The target is a co-chaperone DjlA N-terminal domain-containing protein from the Rhizobium/Agrobacterium group. Its binding site is a mostly helical surface where leucines lie beside charged and polar residues.

Target sequence: MLAMFKSLVGDKAKKFSGKTDFLEAVCAASALVATADGELDDKELLAAVAAVKSNAALSGAFDARAIETTMDKMCSRAVGRVGKAGLFKEIEDIKADHDMSETVLLVALDVADSGGISDDEKAVLAKIASTVELDLAKYL

Starting nanobody sequence: QLQLVESGGGLVQAGGSMRLSCAASRNVLSYEMGWHRQAPGKQRELVAKINLIVTDYADSVKGRFTISRDNTKNTVYLQMNSLKVEDTAVYYCAAEDTYEGRSYWGQGTQVTVSS

Structure prediction before any mutation:
Amino acid sequence: MLAMFKSLVGDKAKKFSGKTDFLEAVCAASALVATADGELDDKELLAAVAAVKSNAALSGAFDARAIETTMDKMCSRAVGRVGKAGLFKEIEDIKADHDMSETVLLVALDVADSGGISDDEKAVLAKIASTVELDLAKYL
Amino acid sequence: QLQLVESGGGLVQAGGSMRLSCAASRNVLSYEMGWHRQAPGKQRELVAKINLIVTDYADSVKGRFTISRDNTKNTVYLQMNSLKVEDTAVYYCAAEDTYEGRSYWGQGTQVTVSS
Repeated sequence: MLAMFKSLVGDKAKKFSGKTDFLEAVCAASALVATADGELDDKELLAAVAAVKSNAALSGAFDARAIETTMDKMCSRAVGRVGKAGLFKEIEDIKADHDMSETVLLVALDVADSGGISDDEKAVLAKIASTVELDLAKYL
Repeated sequence: QLQLVESGGGLVQAGGSMRLSCAASRNVLSYEMGWHRQAPGKQRELVAKINLIVTDYADSVKGRFTISRDNTKNTVYLQMNSLKVEDTAVYYCAAEDTYEGRSYWGQGTQVTVSS
């Protein structure tokens, strides 16, 4: 009986499984927060990877290697010539799905919260929330 | 515009070790960095690659070679241990922007492993 009710996280993991564009959106948002002050160091990268991996629906839907590889790629883009506009496009691409949009914002908040949320991080979070058409104030 | 310069090659006895360096002319955080090699009469092959923290290796070098980077020096390293005669090749440093599809290559450094 109780085993039947623990499927709620499993239902989201099943929904997200194989959705590469969703994983890319989550990692893009996480990379934008991690580089909010214009820089990236190894501590910020590892903390961002850890925050994404700690989300049960994401770790249930994607293996650790896929999460790590996608985070590496998105953080490289966040500091590179393509710039941050391309990462916001990755986020926008999944905005039609409310569960995906909410997860993107919640994970981005977890990345930001790993030492207190700075003004630069708040500005990035507000833009992420706007991009997926959510009210950031409801999640703070 | 990105320039890559390899160094550290030379002659080494089988079983020995050698470290190659690749100095970049500017910040390479946005690039996947790699080492490739080309032995006489063979096609160039990937040896090792590193993005920010994620590494990958050719099967023939796993456990013997280690790629690393020092972003404060814009430098990528290849530590080569337990060298075999079959490792003899010209080693090239490469930088790839997989999003834009551009690649940059160094001129190469010769590694010769004698028995």

Every structure and outcome here is a model's prediction, and none comes from an experiment.

Initially, the binder's CDR2 loop supplies most contacts. Its N51 hydrogen-bonds to target S76 and the D72 backbone, its L52 and I53 rest against target L45, and its backbone hydrogen-bonds to target D72 and R65. In CDR3, Y99 lies against target R77 and V82. Each candidate mutates the best design so far.

With L52W/V54T, computed binding goes down. Binder L52 lay against target L45 and C75, and binder V54 against target E68 and D72. The variant has no reliable pose, so crowding by tryptophan or a penalty for polar threonine is only conjecture.

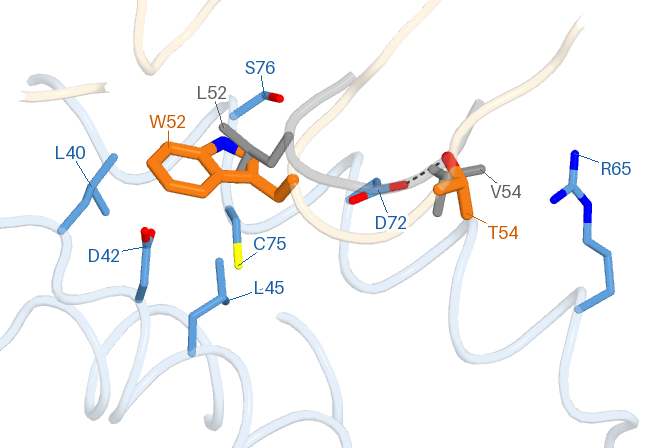
L52W/V54T is shown near target L45, D72 and C75, with old side chains gray, new ones orange and target residues blue. Dashes in these pictures mark polar contacts in a single prediction; the description keeps to bonds found in a majority of the models.

V28I/E100T leaves predicted binding about the same. Neither position, in CDR1 and CDR3 respectively, touches the target steadily before or after. Binder L29 and T98 gain contacts with target V79 and S76 to no clear benefit, and the starting design stays.

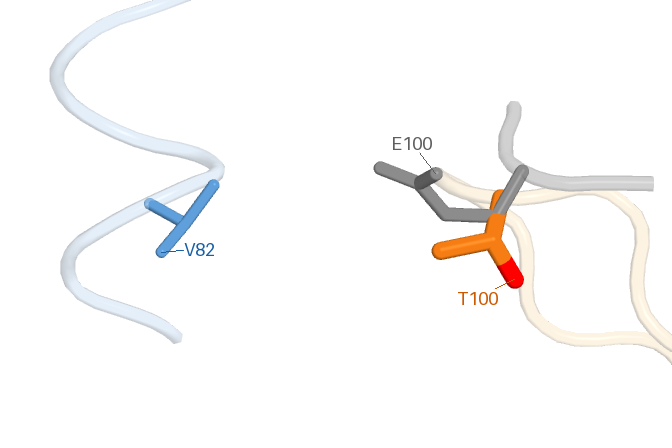
E100T is shown with target V82.

For V54D/Y99F, the modelled interaction gets weaker. Aspartate would bring negative charge beside target E68 and D72, while phenylalanine drops the hydroxyl from the ring facing target R77. Repulsion is plausible, but the model cannot place this candidate confidently.

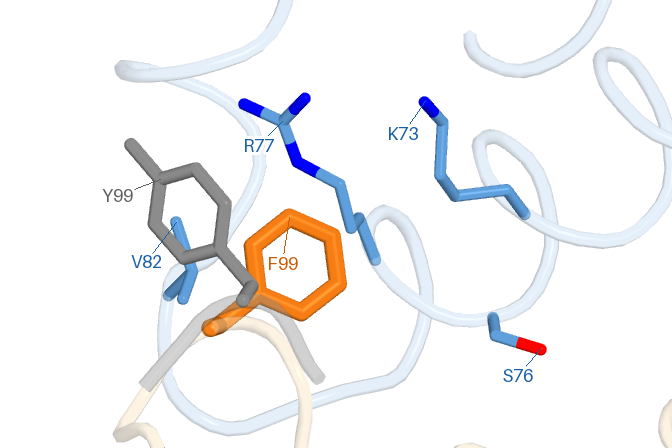
Y99F is overlaid on the earlier design's pose near target R77 and V82.

R26G/L52Y is predicted to destabilize the complex. Binder R26 had no steady contact, though glycine could loosen CDR1. Tyrosine, like tryptophan, may fit poorly against target L45 and C75, but there is no dependable pose to check.

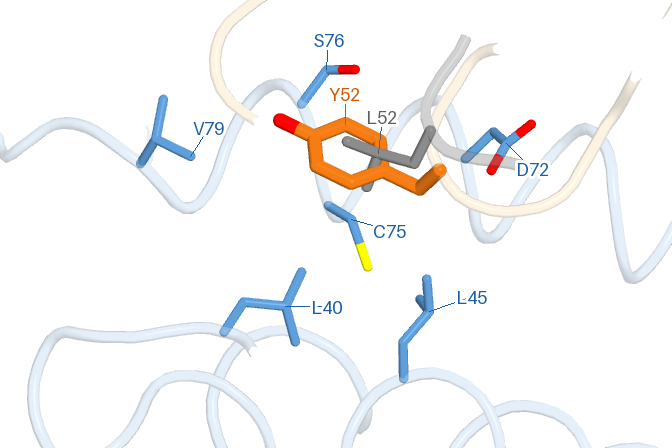
L52Y appears with target L40, L45 and C75.

N51D/I53H is less likely to bind, by the model. Its placement is uncertain, but aspartate would put an acid beside target D72, and histidine would offer target L45 a more polar partner than isoleucine.

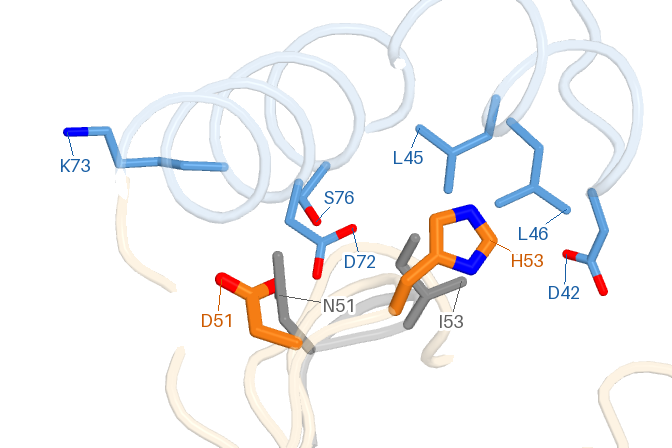
N51D/I53H is laid onto the earlier design's pose beside target L45, D72 and S76.

S30Y/D56W lowers computed binding. Binder S30 in CDR1 only grazed target S76 and V79, as D56 in CDR2 did target R65. No convincing pose emerges, so light contact may not mean room for a large ring.

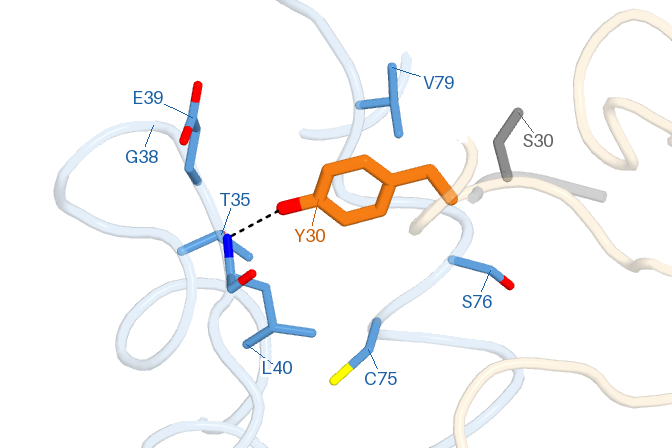
S30Y is drawn with target E39, S76 and V79.

The modelled interaction weakens with S30N/I53Y. Asparagine enlarges a marginal contact residue, and tyrosine replaces the compact isoleucine on target L45. With the binder's placement unresolved, neither mutation can be singled out.

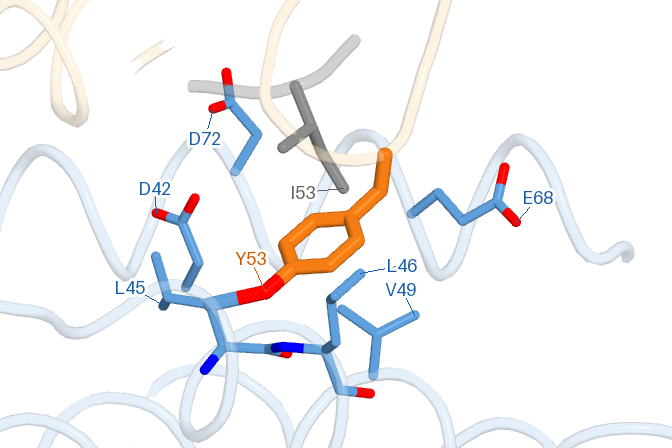
I53Y appears among target L45, L46 and D72.

N51L/D97E is predicted to stabilize the complex. Binder position 51 gives up its hydrogen bonds and instead nestles against target D72, K73 and S76, while position 97 in CDR3 still makes no steady contact. Binder L29 and L52 also gain packing on target V79 and D72, respectively. Leucine may suit the carbon-rich stems of polar side chains, and it costs less to remove from water than an amide. The mutations are not separated, and both carry forward.

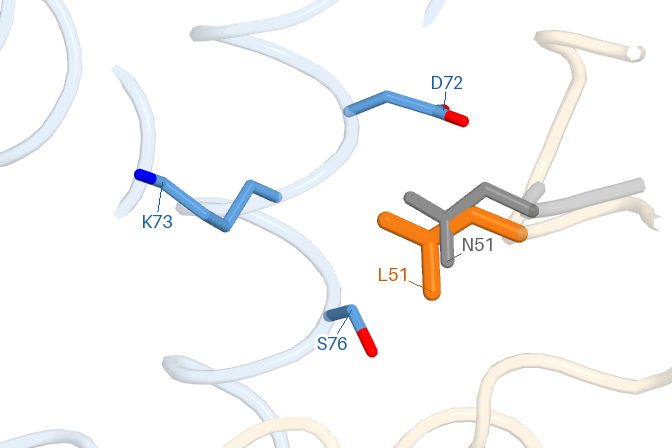
N51L is shown against target D72, K73 and S76.

With V28I/Y99N, computed binding goes up sharply. The tyrosine that lay on target R77 and V82 becomes an asparagine that both touches and hydrogen-bonds to R77. A small amide is a natural acceptor for arginine. Binder I28 makes no steady contact and belonged to an earlier neutral pair, which points toward N99 without proving it. Both mutations are kept.

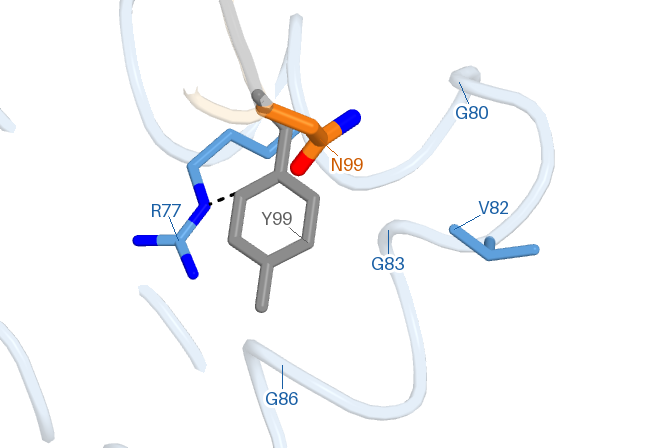
Y99N is drawn with target R77, V82 and G83.

L51P/I53R makes the modelled interaction much weaker. Proline would remove the leucine covering target D72, K73 and S76 and constrain CDR2. Arginine would bring charge to target L45 and L46, both now touched by binder I53. Either could explain the lack of a credible pose.

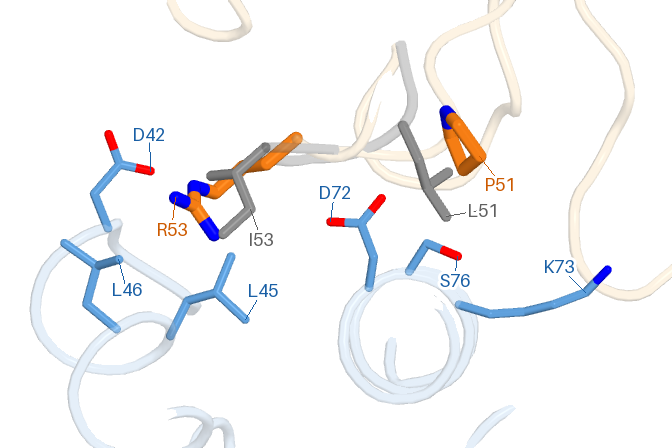
L51P/I53R appears with target L45, L46, D72 and K73.

L51N/V54A is far less likely to bind, by the model. The pair removes that same leucine and trims the valine lying against target E68 and D72. Lost nonpolar packing is a reasonable guess, though the resulting geometry is uncertain.

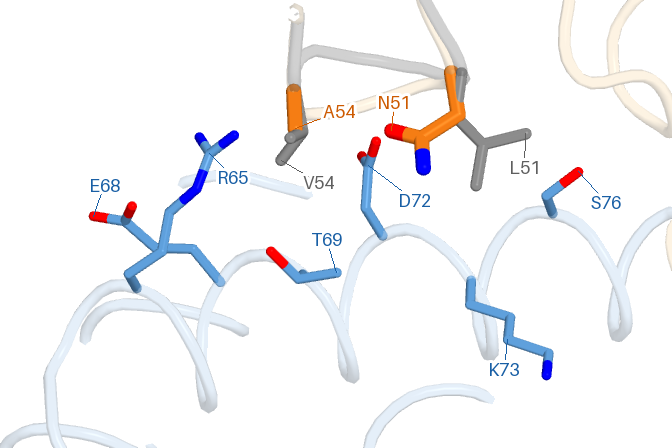
L51N/V54A is overlaid on the earlier design's pose near target E68, D72 and K73.

Computed binding falls with S30A/N99Y. Alanine brushes target S76 and V79 just as serine did. Tyrosine spreads across target R77, V82, G83 and G86 but loses the hydrogen bond to R77, suggesting that wider coverage does not replace a well-placed polar contact.

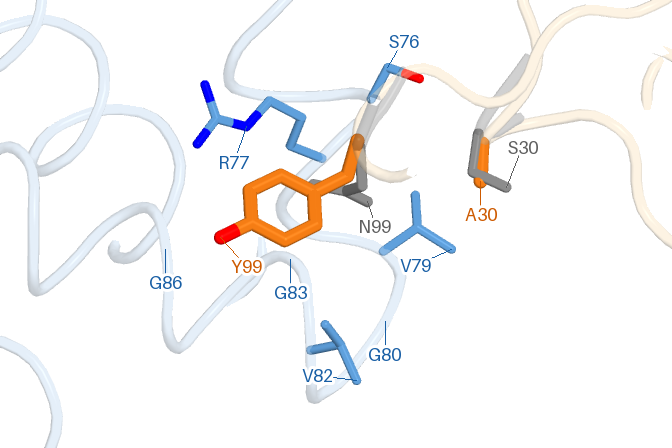
S30A/N99Y is shown with target S76, R77, V79 and V82.

I53V/N99D is predicted to destabilize the complex greatly. Valine keeps target L45 and the backbone hydrogen bond to D72, but trades L46 for D42. Aspartate forms a salt bridge with target R77. That bridge may not repay the cost of desolvating its charges, or the lost leucine contact may dominate.

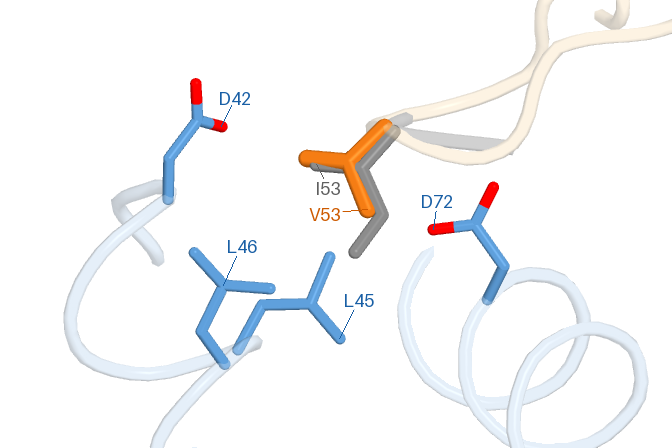
I53V appears beside target D42, L45 and L46.

With L51N/N99Y, computed binding drops steeply. Binder N51 hydrogen-bonds to target D72 and S76 again but leaves K73, and binder Y99 forfeits the hydrogen bond to target R77. Binder L52 and V54 also lose packing on target D72 and E68, respectively. Since the binder's I28 and E97 remain, this reversal shows that L51 and N99 matter as a pair.

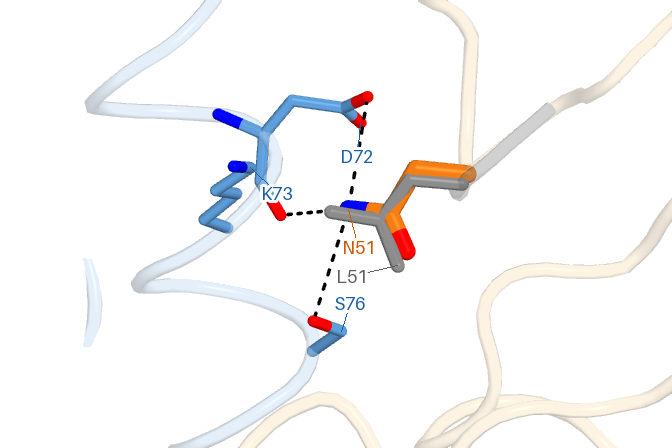
L51N is drawn with target D72, K73 and S76.

L29F/I53Y weakens the modelled interaction. In CDR1, phenylalanine exchanges a backbone hydrogen bond to target S76 for packing on E39, C75 and V79. Tyrosine keeps isoleucine's contacts and extends to target V49 and E68. Although binder N27 and S30 gain contacts too, its L52 and V54 lose some packing and its T98 loses a hydrogen bond to target S76. The rings may displace their neighbours.

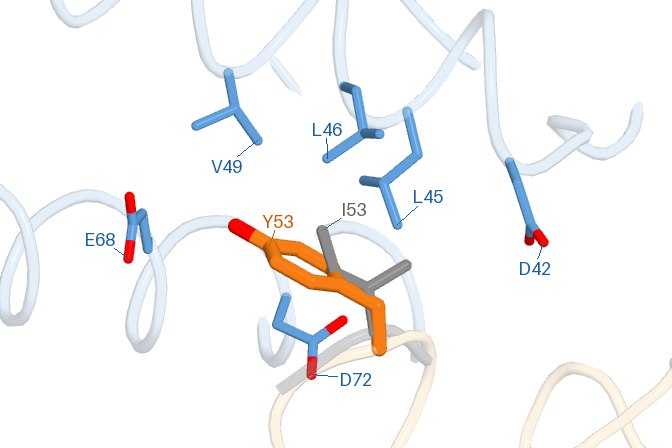
I53Y is shown among target L45, L46, V49 and E68.

L29Y/R102E strengthens the modelled interaction. Binder position 29 trades its backbone hydrogen bond to target S76 for a ring lying against E39, L40, C75, S76 and V79. It also hydrogen-bonds to the target backbone at L40 and C75, presumably through the hydroxyl that phenylalanine lacks. Binder N27 gains a hydrogen bond to target E39 and binder I53 reaches target D42, while binder L52 loses its packing on target D72. Position 102 in CDR3 has no steady contact either way, though its charge reversal could contribute. Both mutations are kept.

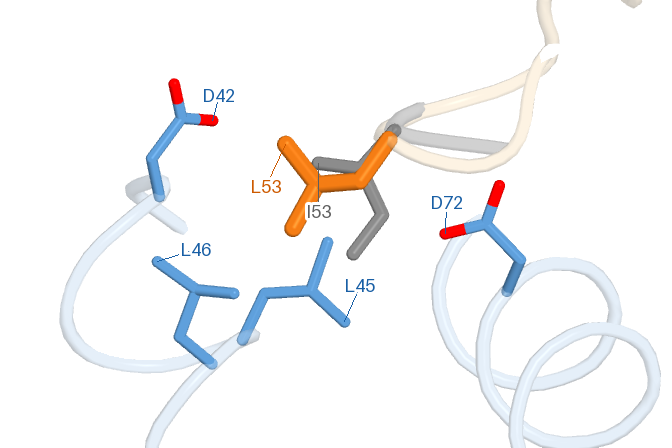
I53L is drawn with target L45, L46 and D72.



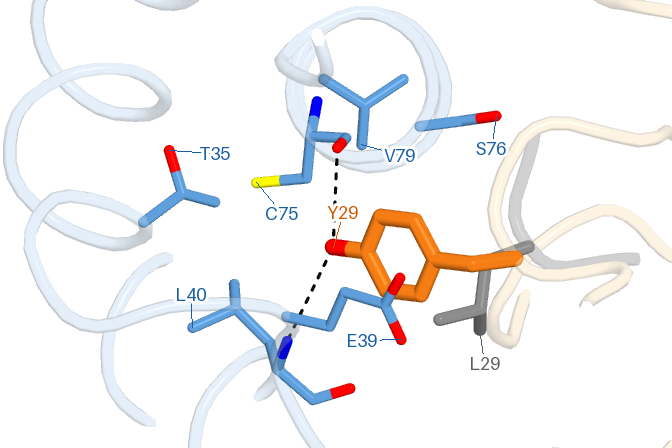
L29Y appears with target E39, L40, C75 and V79.

L51R/L52H sends computed binding far down. One leucine covered target D72, K73 and S76, the other target L45, C75 and S76. No trustworthy pose remains, but polar replacements probably disrupt this packing, and arginine may be repelled by target K73.

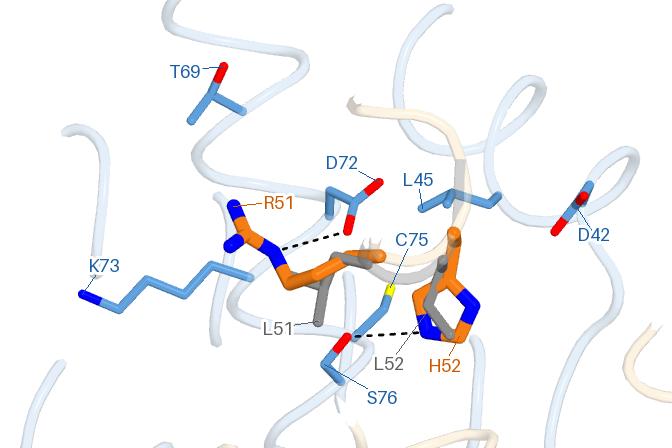
L51R/L52H is shown near target L45, D72, K73 and C75.

One further candidate, I53L/N99Y, falls between L29F/I53Y and L29Y/R102E in the run, and lowers computed binding against the best design at that point. Leucine preserves isoleucine's contacts with target L45, L46 and D72, while tyrosine again loses the hydrogen bond to target R77, the likelier cause.

The best design overall carries V28I/L29Y/N51L/D97E/Y99N/R102E. It has a confidently modelled interface and is predicted to bind far better than the start.

Its sequence: QLQLVESGGGLVQAGGSMRLSCAASRNIYSYEMGWHRQAPGKQRELVAKILLIVTDYADSVKGRFTISRDNTKNTVYLQMNSLKVEDTAVYYCAAEETNEGESYWGQGTQVTVSS

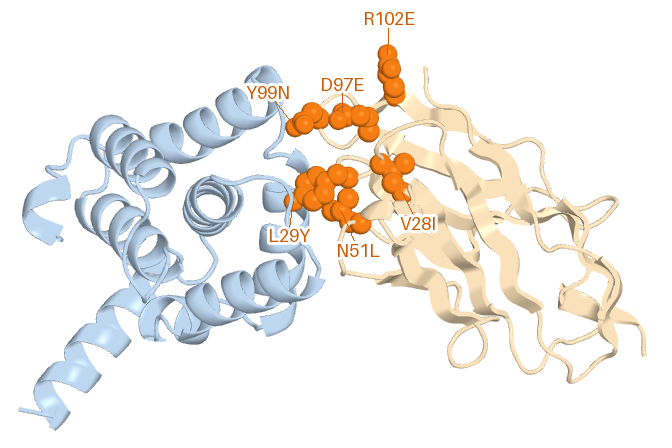
The whole final complex is shown with the target pale blue, the binder pale orange and side chains that differ from the start as orange spheres.

Against this target, the predictions favor a run of aliphatic side chains in CDR2: L51 over target D72, K73 and S76, binder L52 and I53 around target L45, and binder V54 beside target T69 and D72. The backbone of binder residues 52 to 54 supplies hydrogen bonds to target D72. Around this core, they favor neutral hydrogen-bonding side chains: Y29 reaching the target backbone at L40 and C75, and binder N99 meeting target R77, at its backbone in the final model. Binder N27 and T98 add hydrogen bonds to target E39 and S76.

The predictions disfavor candidates with aromatic, charged or proline residues at binder positions 51 to 54, smaller side chains at 53 or 54, or tyrosine or aspartate in place of N99. Because the mutations come in pairs, these single-position preferences remain inferences.